Interviewer: A lone tyrosine sits among the many charged residues of this helical site on pyruvate kinase from Haemophilus, and the binder is an antibody Fv.

The target, possibly just one domain of the protein, is: MPKQPELQEKIEAIKEELVLSKDPKVLIKLGELEKDKSKAKKYFGDACDLRSQEGCDKYREINQKQDTNK

The starting design is: VH: EVQLVQSGAEVKKPGSSVKVSCKASGYTFTDSAISWVRQAPGQGLEWMGVINLEDGETNYAQKFQGRVTITADESTSTAYMELSSLRSEDTAVYYCARHPNDDPTRFAYWGQGTLVTVSS VL: NFMLTQPHSVSESPGKTVTISCTRSSGSSFGPFLQWYQQRPGSAPTTVIYEVDQRPSGVPDRFSGSIDSSSNSASLTISGLKTEDEADYYCQSYSHIAKITVFGGGTKLTVL

Folding the sequences together gives this model.
């Protein structure tokens, strides 16, 4: 079995391939599964650019909850 | 207090290059990205590109591809913008601008601007 | 890529309300990626609205932002207009896919 660092590299490569699909539904799912809020916002932002209103809404929801640091 | 302090005005000849510096203070330099935005006399704001200081990734506006290079020096908390093959239409005020942490979509703080004049 | 179109200039009297439009050239709505900056002569821009309708701390509540529900058009509204509001105003948006920032052409606000 690959070591923990090698497995993480493979996971990140799969995520990159999924982003390249440019499928809003996939991007929403990636954002929902992502624990890092910065990365989740990026997935939702991509989905928003691809005309997903759900992506737009989820981006705004996370961004407004996170911080008023302007 | 966040501050972005830029290098002084420059006068350049066509065909030369210019490198403008932007020294950041009042925050952890690697927590955000820095963009460069220019404004020709009497004209609007024009985004040139960005460097993400966490990972060093750059993205450039298509208009400036091949002519602009954005870099940073972590040890001095300074970002740089170099524009090559200068033309008279590159005469402008050049701003650096800091993005909020984890937010590439907008600008929170701006440098004072650097006038670059390109003339024969 | 997309473009943001603003009127070149608008004017209105003190105490009145002015609206500045920003229209995206193609495609989808802005989503939340729309900001407004104020720039006074000789100064760097400052944020007056971010994420469509949010005001930074210190910006008076007479500044407001909105998006037209049926279109790719956004608006900055300044009520109770003061002479100090005379400035250039820029809208700005961002594409996550392209990783680019786009500014509108700017609007000169004159307070007569």
């Amino acid at each position: 079995m690959p070591k923990q660092p090698e497995l993480q590299e493979k996971i990140e490569a799969i995520k990159e391939e999924l982003v390249l699909s440019k499928d809003p539904k996939v991007l929403i799912k990636l954002g929902e599964l992502e624990k890092d809020k910065s990365k989740a916002k990026k997935y939702f932002g991509d989905a928003c650019d691809l005309r997903s209103q759900e992506g737009c809404d989820k981006y705004r929801e996370i961004n407004q909850k996170q911080d008023t640091n302007k | 207090e966040v501050q972005l302090v830029q290098s002084g005005a420059e006068v350049k000849k066509p065909g030369s290059s210019v490198k403008v510096s932007c020294k950041a203070s009042g925050y952890t330099f690697t927590d955000s990205a820095i963009s460069w935005v220019r404004q020709a006399p009497g004209q609007g704001l024009e985004w040139m590109g960005v460097i993400n200081l966490e990972d060093g990734e750059t993205n450039y506006a298509q208009k400036f591809q091949g002519r602009v290079t954005i870099t940073a020096d972590e040890s001095t908390s300074t970002a740089y913008m170099e524009l090559s093959s200068l033309r008279s239409e590159d005469t402008a005020v050049y701003y650096c601008a800091r993005h909020p942490n984890d937010d590439p979509t907008r600008f929170a703080y701006w440098g004072q601007g650097t006038l670059v004049t390109v003339s024969s | 890529n997309f473009m943001l179109t603003q009127p070149h200039s608008v004017s209105e009297s003190p105490g009145k309300t002015v609206t500045i439009s920003c229209t995206r050239s193609s495609g989808s709505s802005f989503g939340p990626f729309l900001q407004w900056y104020q720039q006074r002569p000789g100064s760097a821009p400052t944020t007056v609205i971010y994420e469509v309708d949010q005001r930074p701390s210190g910006v008076p509540d007479r500044f407001s932002g909105s998006i037209d529900s049926s279109s790719n058009s956004a608006s900055l509204t300044i009520s109770g207009l003061k002479t100090e509001d005379e400035a250039d105003y820029y809208c700005q948006s961002y594409s996550h896919i392209a990783k680019i920032t786009v500014f509108g052409g700017g609007t000169k606000l004159t307070v007569l």

Designer: All structures and binding changes here are computed predictions, not measurements. Numbering runs sequentially along each chain, VH and VL included.

Interviewer: One candidate takes VL Ser95 to Leu and VL Ile97 to Leu, both in CDR-L3. Ser95 hydrogen-bonds to target Asp49, while Ile97 lies against target Asp46, Asp49 and Leu50, with a backbone hydrogen bond to Asp49. Does the pair favour binding or disfavour it?

Designer: Favours it, the prediction says, so this becomes the reference, the design to beat. Leu95 trades the hydrogen bond for packing against Asp49, and Leu97 keeps the isoleucine's contacts, though VL Glu51 stops resting on target Asn63. The leucines may fit more snugly, but this candidate cannot separate their effects.

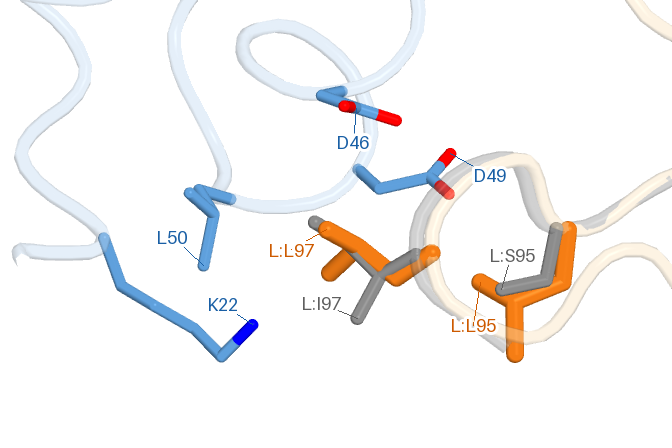
VL Ser95 to Leu and Ile97 to Leu near target Asp46, Asp49 and Leu50, with old side chains gray, new ones orange and target residues blue. Dashes in these pictures mark polar contacts in a single prediction; only those that persist from model to model count as bonds in the text.

Interviewer: VL Lys99, in CDR-L3, only grazes target Lys42. Can the Lys99 to Ser variant out-bind the reference?

Designer: Yes, it is predicted to, and Ser99 joins the reference. The serine also just brushes Lys42, but VL His96 gains a backbone hydrogen bond to that residue. VH Asp102 gains a hydrogen bond to target Gln66 and loses its packing against target Ser38. Removing a positive charge beside a lysine plausibly eases repulsion.

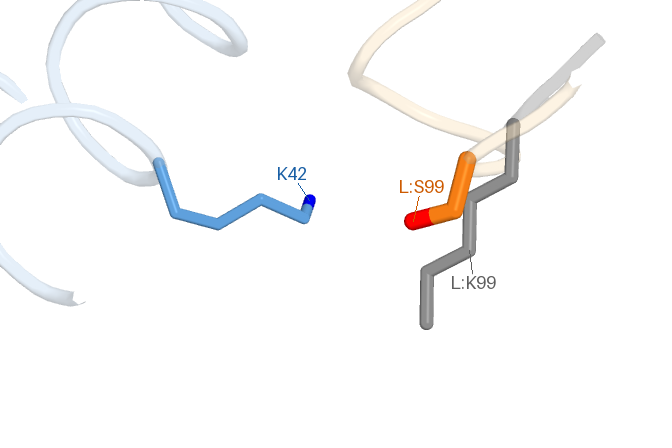
VL Lys99 to Ser beside target Lys42.

Interviewer: What happens to binding with VH Pro100 to Ser and VL Phe33 to Val? The proline, in CDR-H3, skims target Thr68, and the phenylalanine, in CDR-L1, rests on target Cys48 and Tyr59.

Designer: Predicted binding deteriorates sharply. Ser100 has no stable contact, and Val33 keeps Tyr59 but loses Cys48. The antibody shifts, bringing VL Pro32 against Tyr59 and breaking the hydrogen bond from VH Asp102 to target Ser38. The missing ring is a suspect, although either replacement could contribute.

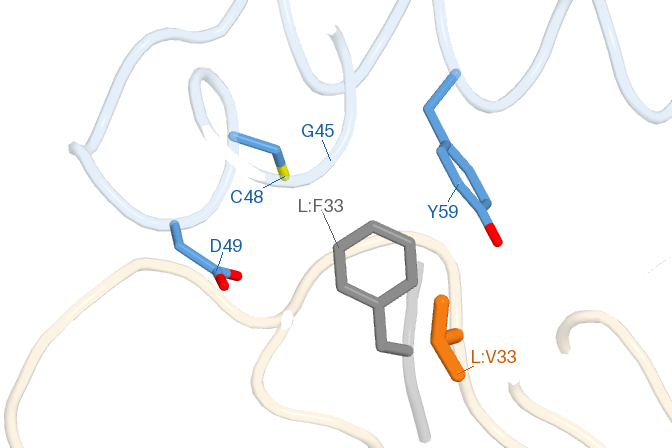
VL Phe33 to Val near target Cys48 and Tyr59.

Interviewer: Take VL Phe33 to Leu alone, again replacing the ring on Cys48 and Tyr59. Does that favour binding or disfavour it?

Designer: Strongly disfavours it, as modelled. Leucine also reaches Tyr59 but not Cys48, and new packing between VL His96 and target Asp49 does not compensate. Hydrophobicity seems insufficient here, since spanning both residues probably takes a broad, flat ring.

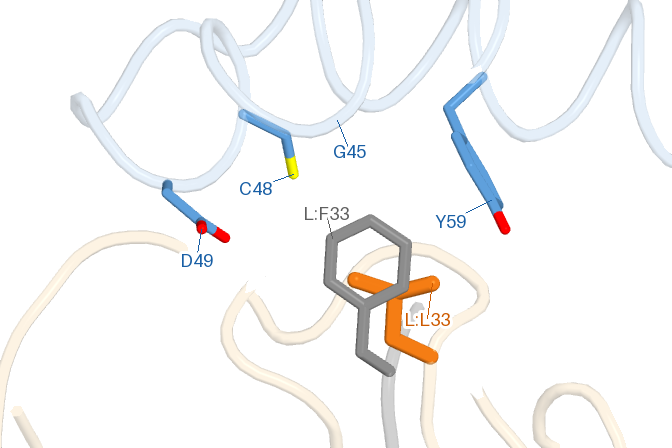
VL Phe33 to Leu near target Cys48 and Tyr59.

Interviewer: Another candidate combines VH Arg98 to Phe with VL Leu97 to Ile. Arg98, in CDR-H3, has no lasting target contact, while Leu97 sits against target Asp46, Asp49 and Leu50. Can it out-bind the reference?

Designer: No, it falls short in the prediction. Phe98 finds no partner either, Ile97 keeps the leucine's contacts, and VL Pro32 picks up target Arg60. Those contacts do not explain the loss.

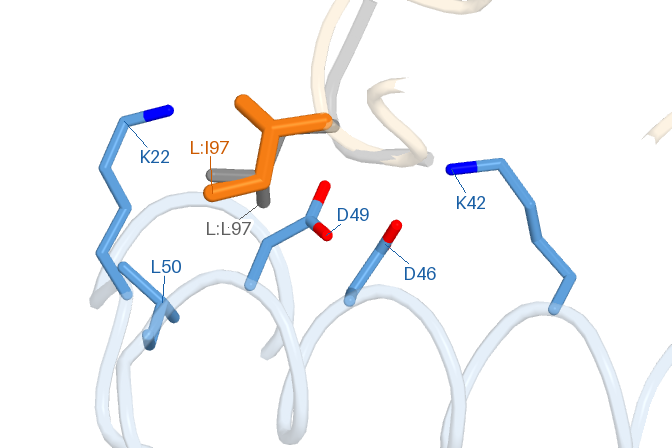
VL Leu97 to Ile near target Asp46, Asp49 and Leu50.

Interviewer: What happens on that same patch when the binder carries only VL Leu97 to Ile?

Designer: Binding is expected to deteriorate. Ile97 has backbone hydrogen bonds to target Asp46 and Asp49 and lies against Asp46 and Leu50, but no longer against Asp49. Branching next to the backbone may fit less well, which suggests Leu97 contributes to the earlier gain from the two leucines.

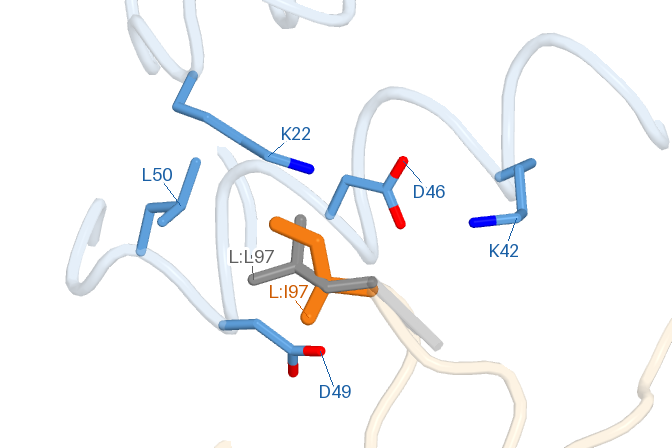
VL Leu97 to Ile among target Lys42, Asp46, Asp49 and Leu50.

Interviewer: VH Asp102, in CDR-H3, hydrogen-bonds to target Ser38 and Gln66, leans on Gln66, and has a backbone hydrogen bond with target Lys41. Does Asp102 to His favour binding or disfavour it?

Designer: Neither, it seems from the prediction, so the aspartate stays. Histidine keeps everything except the hydrogen bond to Gln66. A negative charge therefore looks dispensable when another polar group can serve Ser38.

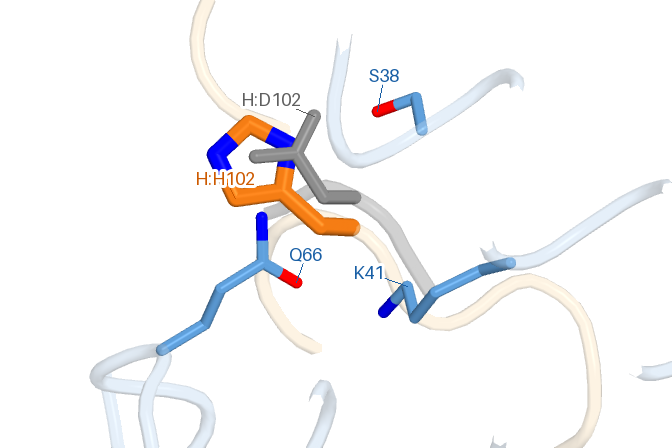
VH Asp102 to His near target Ser38, Lys41 and Gln66.

Interviewer: VL Leu97 to Tyr puts a ring where leucine meets target Asp46, Asp49 and Leu50. Can this variant out-bind the reference?

Designer: No, it is predicted to fall far short. The antibody has no reliable placement on the target, so there are no new contacts to read. Tyrosine may simply be too bulky for the spot.

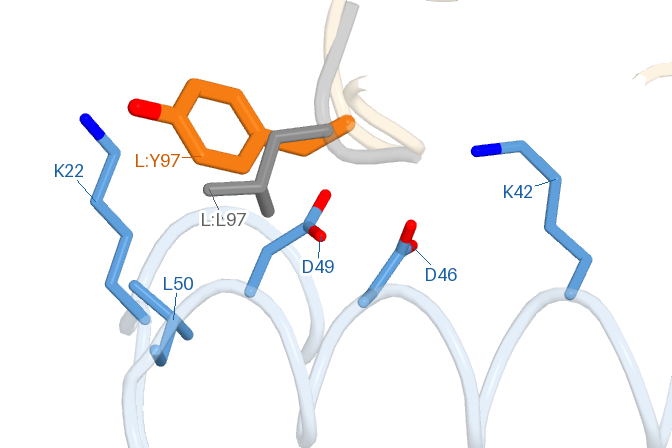
VL Leu97 to Tyr with target Asp46, Asp49 and Leu50.

Interviewer: VH Thr105, in CDR-H3, just reaches target Tyr59. What happens to binding with Thr105 to Ile?

Designer: Computed binding deteriorates. Isoleucine does settle against Tyr59, but VH Asp102 loses its backbone hydrogen bond to target Lys41, and VH Asp103 its hydrogen bond to target Asn63. The larger side chain may nudge the loop away from its polar partners.

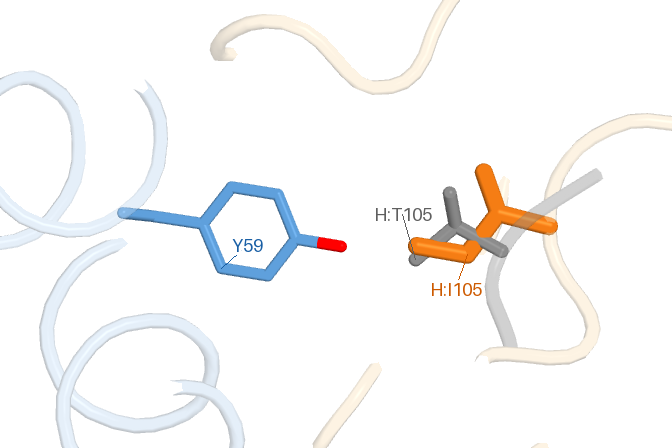
VH Thr105 to Ile beside target Tyr59.

Interviewer: Does VH Pro100 to Tyr, where the proline skims target Thr68, favour binding or disfavour it?

Designer: Neither, by the prediction, and the reference stands. Tyr100 lies against target Asp67 and hydrogen-bonds to it, while VH Asp102 swaps its backbone bond with target Lys41 for a salt bridge. Polar contacts at the rim may gain little over contacts with water.

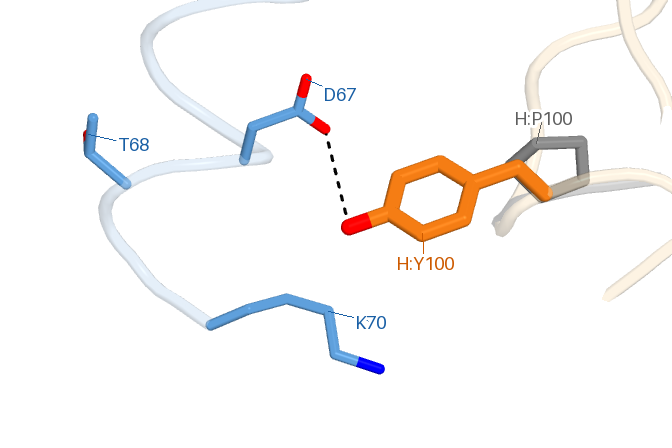
VH Pro100 to Tyr near target Asp67, Thr68 and Lys70.

Interviewer: Suppose VH Pro100 to Tyr comes with VH Asn101 to Phe. The asparagine lightly touches target Lys41 and Gln66. Can that candidate out-bind the reference?

Designer: No, it is a predicted tie. Tyr100 now holds no steady contact, Phe101 merely grazes Gln66, and VH Asp102 loses its hydrogen bond to Gln66. Apparently neither ring finds a surface to bury itself against.

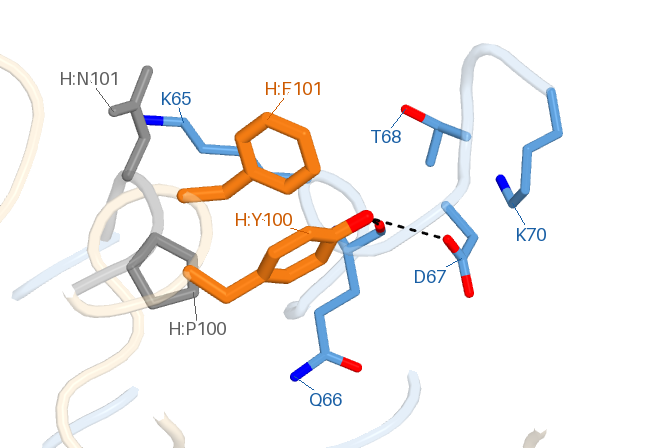
VH Pro100 to Tyr and Asn101 to Phe near target Gln66, Asp67 and Thr68.

Interviewer: What happens with VH Arg98 to Gly and VH Arg106 to Lys, both in CDR-H3? Arg98 has no regular target partner, and Arg106 brushes target Thr68 and Asn69.

Designer: Modelled binding stays about level, so neither is kept. Gly98 remains unengaged, Lys106 brushes target Asn63 instead, and the hydrogen bond from VH Asp102 to target Gln66 disappears. Neither arginine appears to carry the interface.

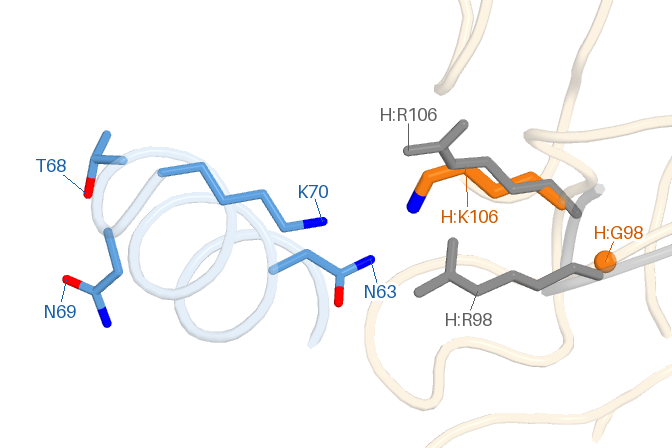
VH Arg98 to Gly and Arg106 to Lys with target Asn63, Thr68 and Asn69.

Interviewer: VL Leu97 to Asn offers an amide to target Asp46, Asp49 and Leu50. Does it favour binding or disfavour it?

Designer: Heavily disfavours it in the prediction, leaving no trustworthy arrangement of the complex. Asparagine resembles leucine in shape but is polar, so the position probably needs nonpolar surface as well as a suitable size.

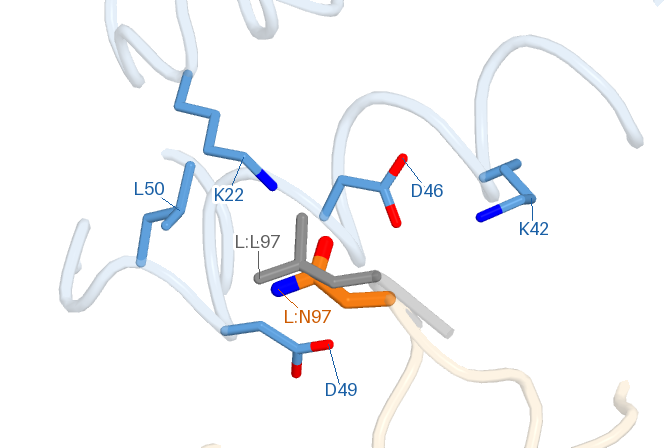
VL Leu97 to Asn with target Asp46, Asp49 and Leu50.

Interviewer: In the reference, VL Pro32 of CDR-L1 rests on target Cys56. Can the Pro32 to Tyr variant out-bind it?

Designer: Yes, according to the prediction, and it becomes the reference. Tyr32 spreads across target Cys56, Asp57 and Arg60 and hydrogen-bonds to Asp57. Elsewhere, VH Asp102 gains packing against target Ser38 and a salt bridge with target Lys41, and VL His96 closes on target Asp49. The ring likely covers more of the helix while its hydroxyl suits the charged surroundings.

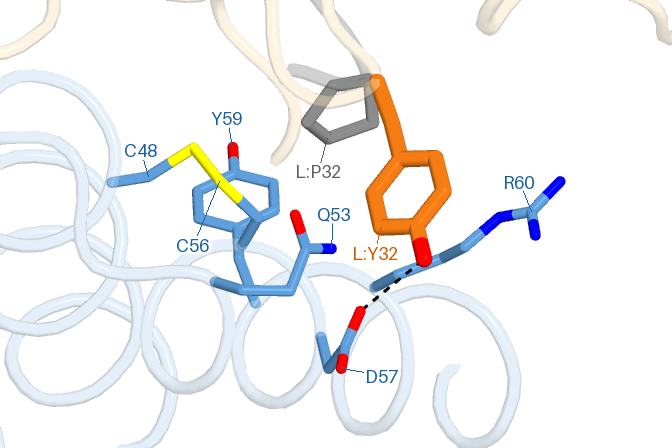
VL Pro32 to Tyr near target Cys56, Asp57 and Arg60.

Interviewer: What happens when this reference carries VL Phe33 to Leu and VL Leu97 to Asn? Phe33 still meets target Cys48 and Tyr59, and Leu97 still meets target Asp46, Asp49 and Leu50.

Designer: Predicted binding deteriorates severely, and no dependable binding position emerges. Each replacement is damaging alone in the earlier reference, and Tyr32 evidently cannot rescue the pair.

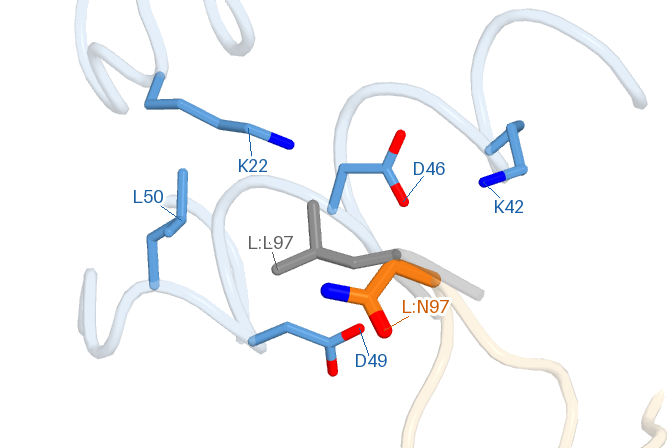
VL Leu97 to Asn among target Lys42, Asp46, Asp49 and Leu50.

Interviewer: Besides that packing, VL Leu97 now has backbone hydrogen bonds to both target Asp46 and Asp49. Does Leu97 to Thr favour binding or disfavour it?

Designer: Disfavours it, as computed. Threonine retains the contacts with both aspartates and adds a hydrogen bond to Asp49, but it loses target Leu50. That hydrophobic contact seems worth more than the added bond.

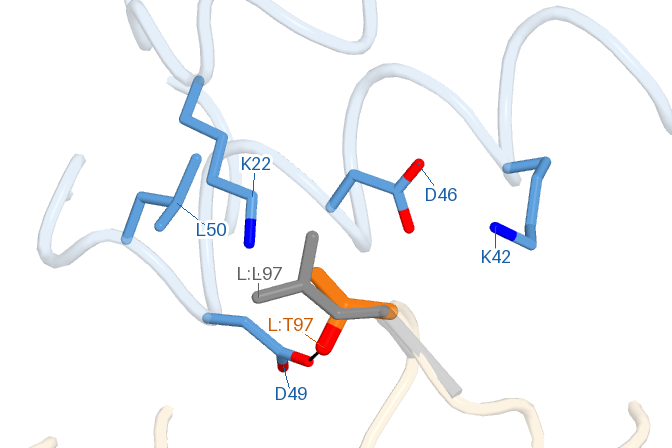
VL Leu97 to Thr near target Asp46, Asp49 and Leu50.

Interviewer: Which design comes out best overall?

Designer: The one with VL Pro32 to Tyr, Ser95 to Leu, Ile97 to Leu and Lys99 to Ser, and VH unchanged. Its predicted binding is far better than the starting design's, and its interface is modelled with confidence.

Its sequence is: VH: EVQLVQSGAEVKKPGSSVKVSCKASGYTFTDSAISWVRQAPGQGLEWMGVINLEDGETNYAQKFQGRVTITADESTSTAYMELSSLRSEDTAVYYCARHPNDDPTRFAYWGQGTLVTVSS VL: NFMLTQPHSVSESPGKTVTISCTRSSGSSFGYFLQWYQQRPGSAPTTVIYEVDQRPSGVPDRFSGSIDSSSNSASLTISGLKTEDEADYYCQSYLHLASITVFGGGTKLTVL

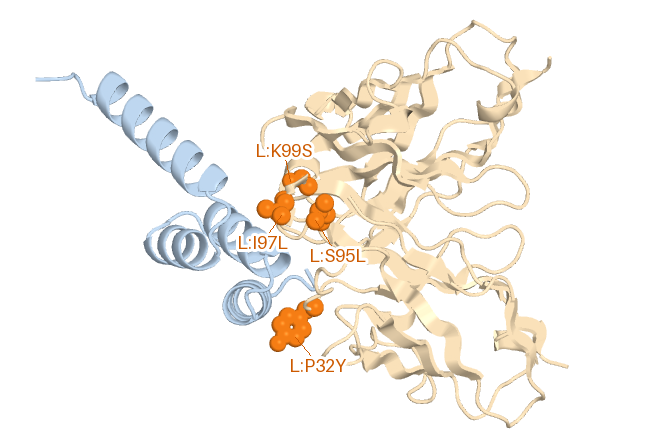
The whole final complex, with the target pale blue, the binder pale orange and side chains that differ from the start as orange spheres.

Interviewer: So what does this target want from a binder?

Designer: The predictions favour an interface carried largely by CDR-L1 and CDR-L3. They prefer tyrosine at VL 32, over target Cys56, Asp57 and Arg60, and phenylalanine at VL 33, across target Cys48 and Tyr59. At VL 97 they favour leucine, a medium-sized hydrophobic side chain that reaches target Leu50 while backbone hydrogen bonds hold Asp46 and Asp49. Small, neutral serine is preferred to lysine at VL 99, beside target Lys42. VL Leu95 and His96 also contact the target, though neither is examined alone.

CDR-H3 supplies polar contacts to target Ser38, Lys41, Asn63 and Gln66, and tolerates several replacements without predicted gain. The predictions argue against smaller aliphatic residues at VL 33, against bulky, polar or beta-branched ones at VL 97, and against isoleucine at VH 105, where extra packing comes with the loss of neighbouring hydrogen bonds.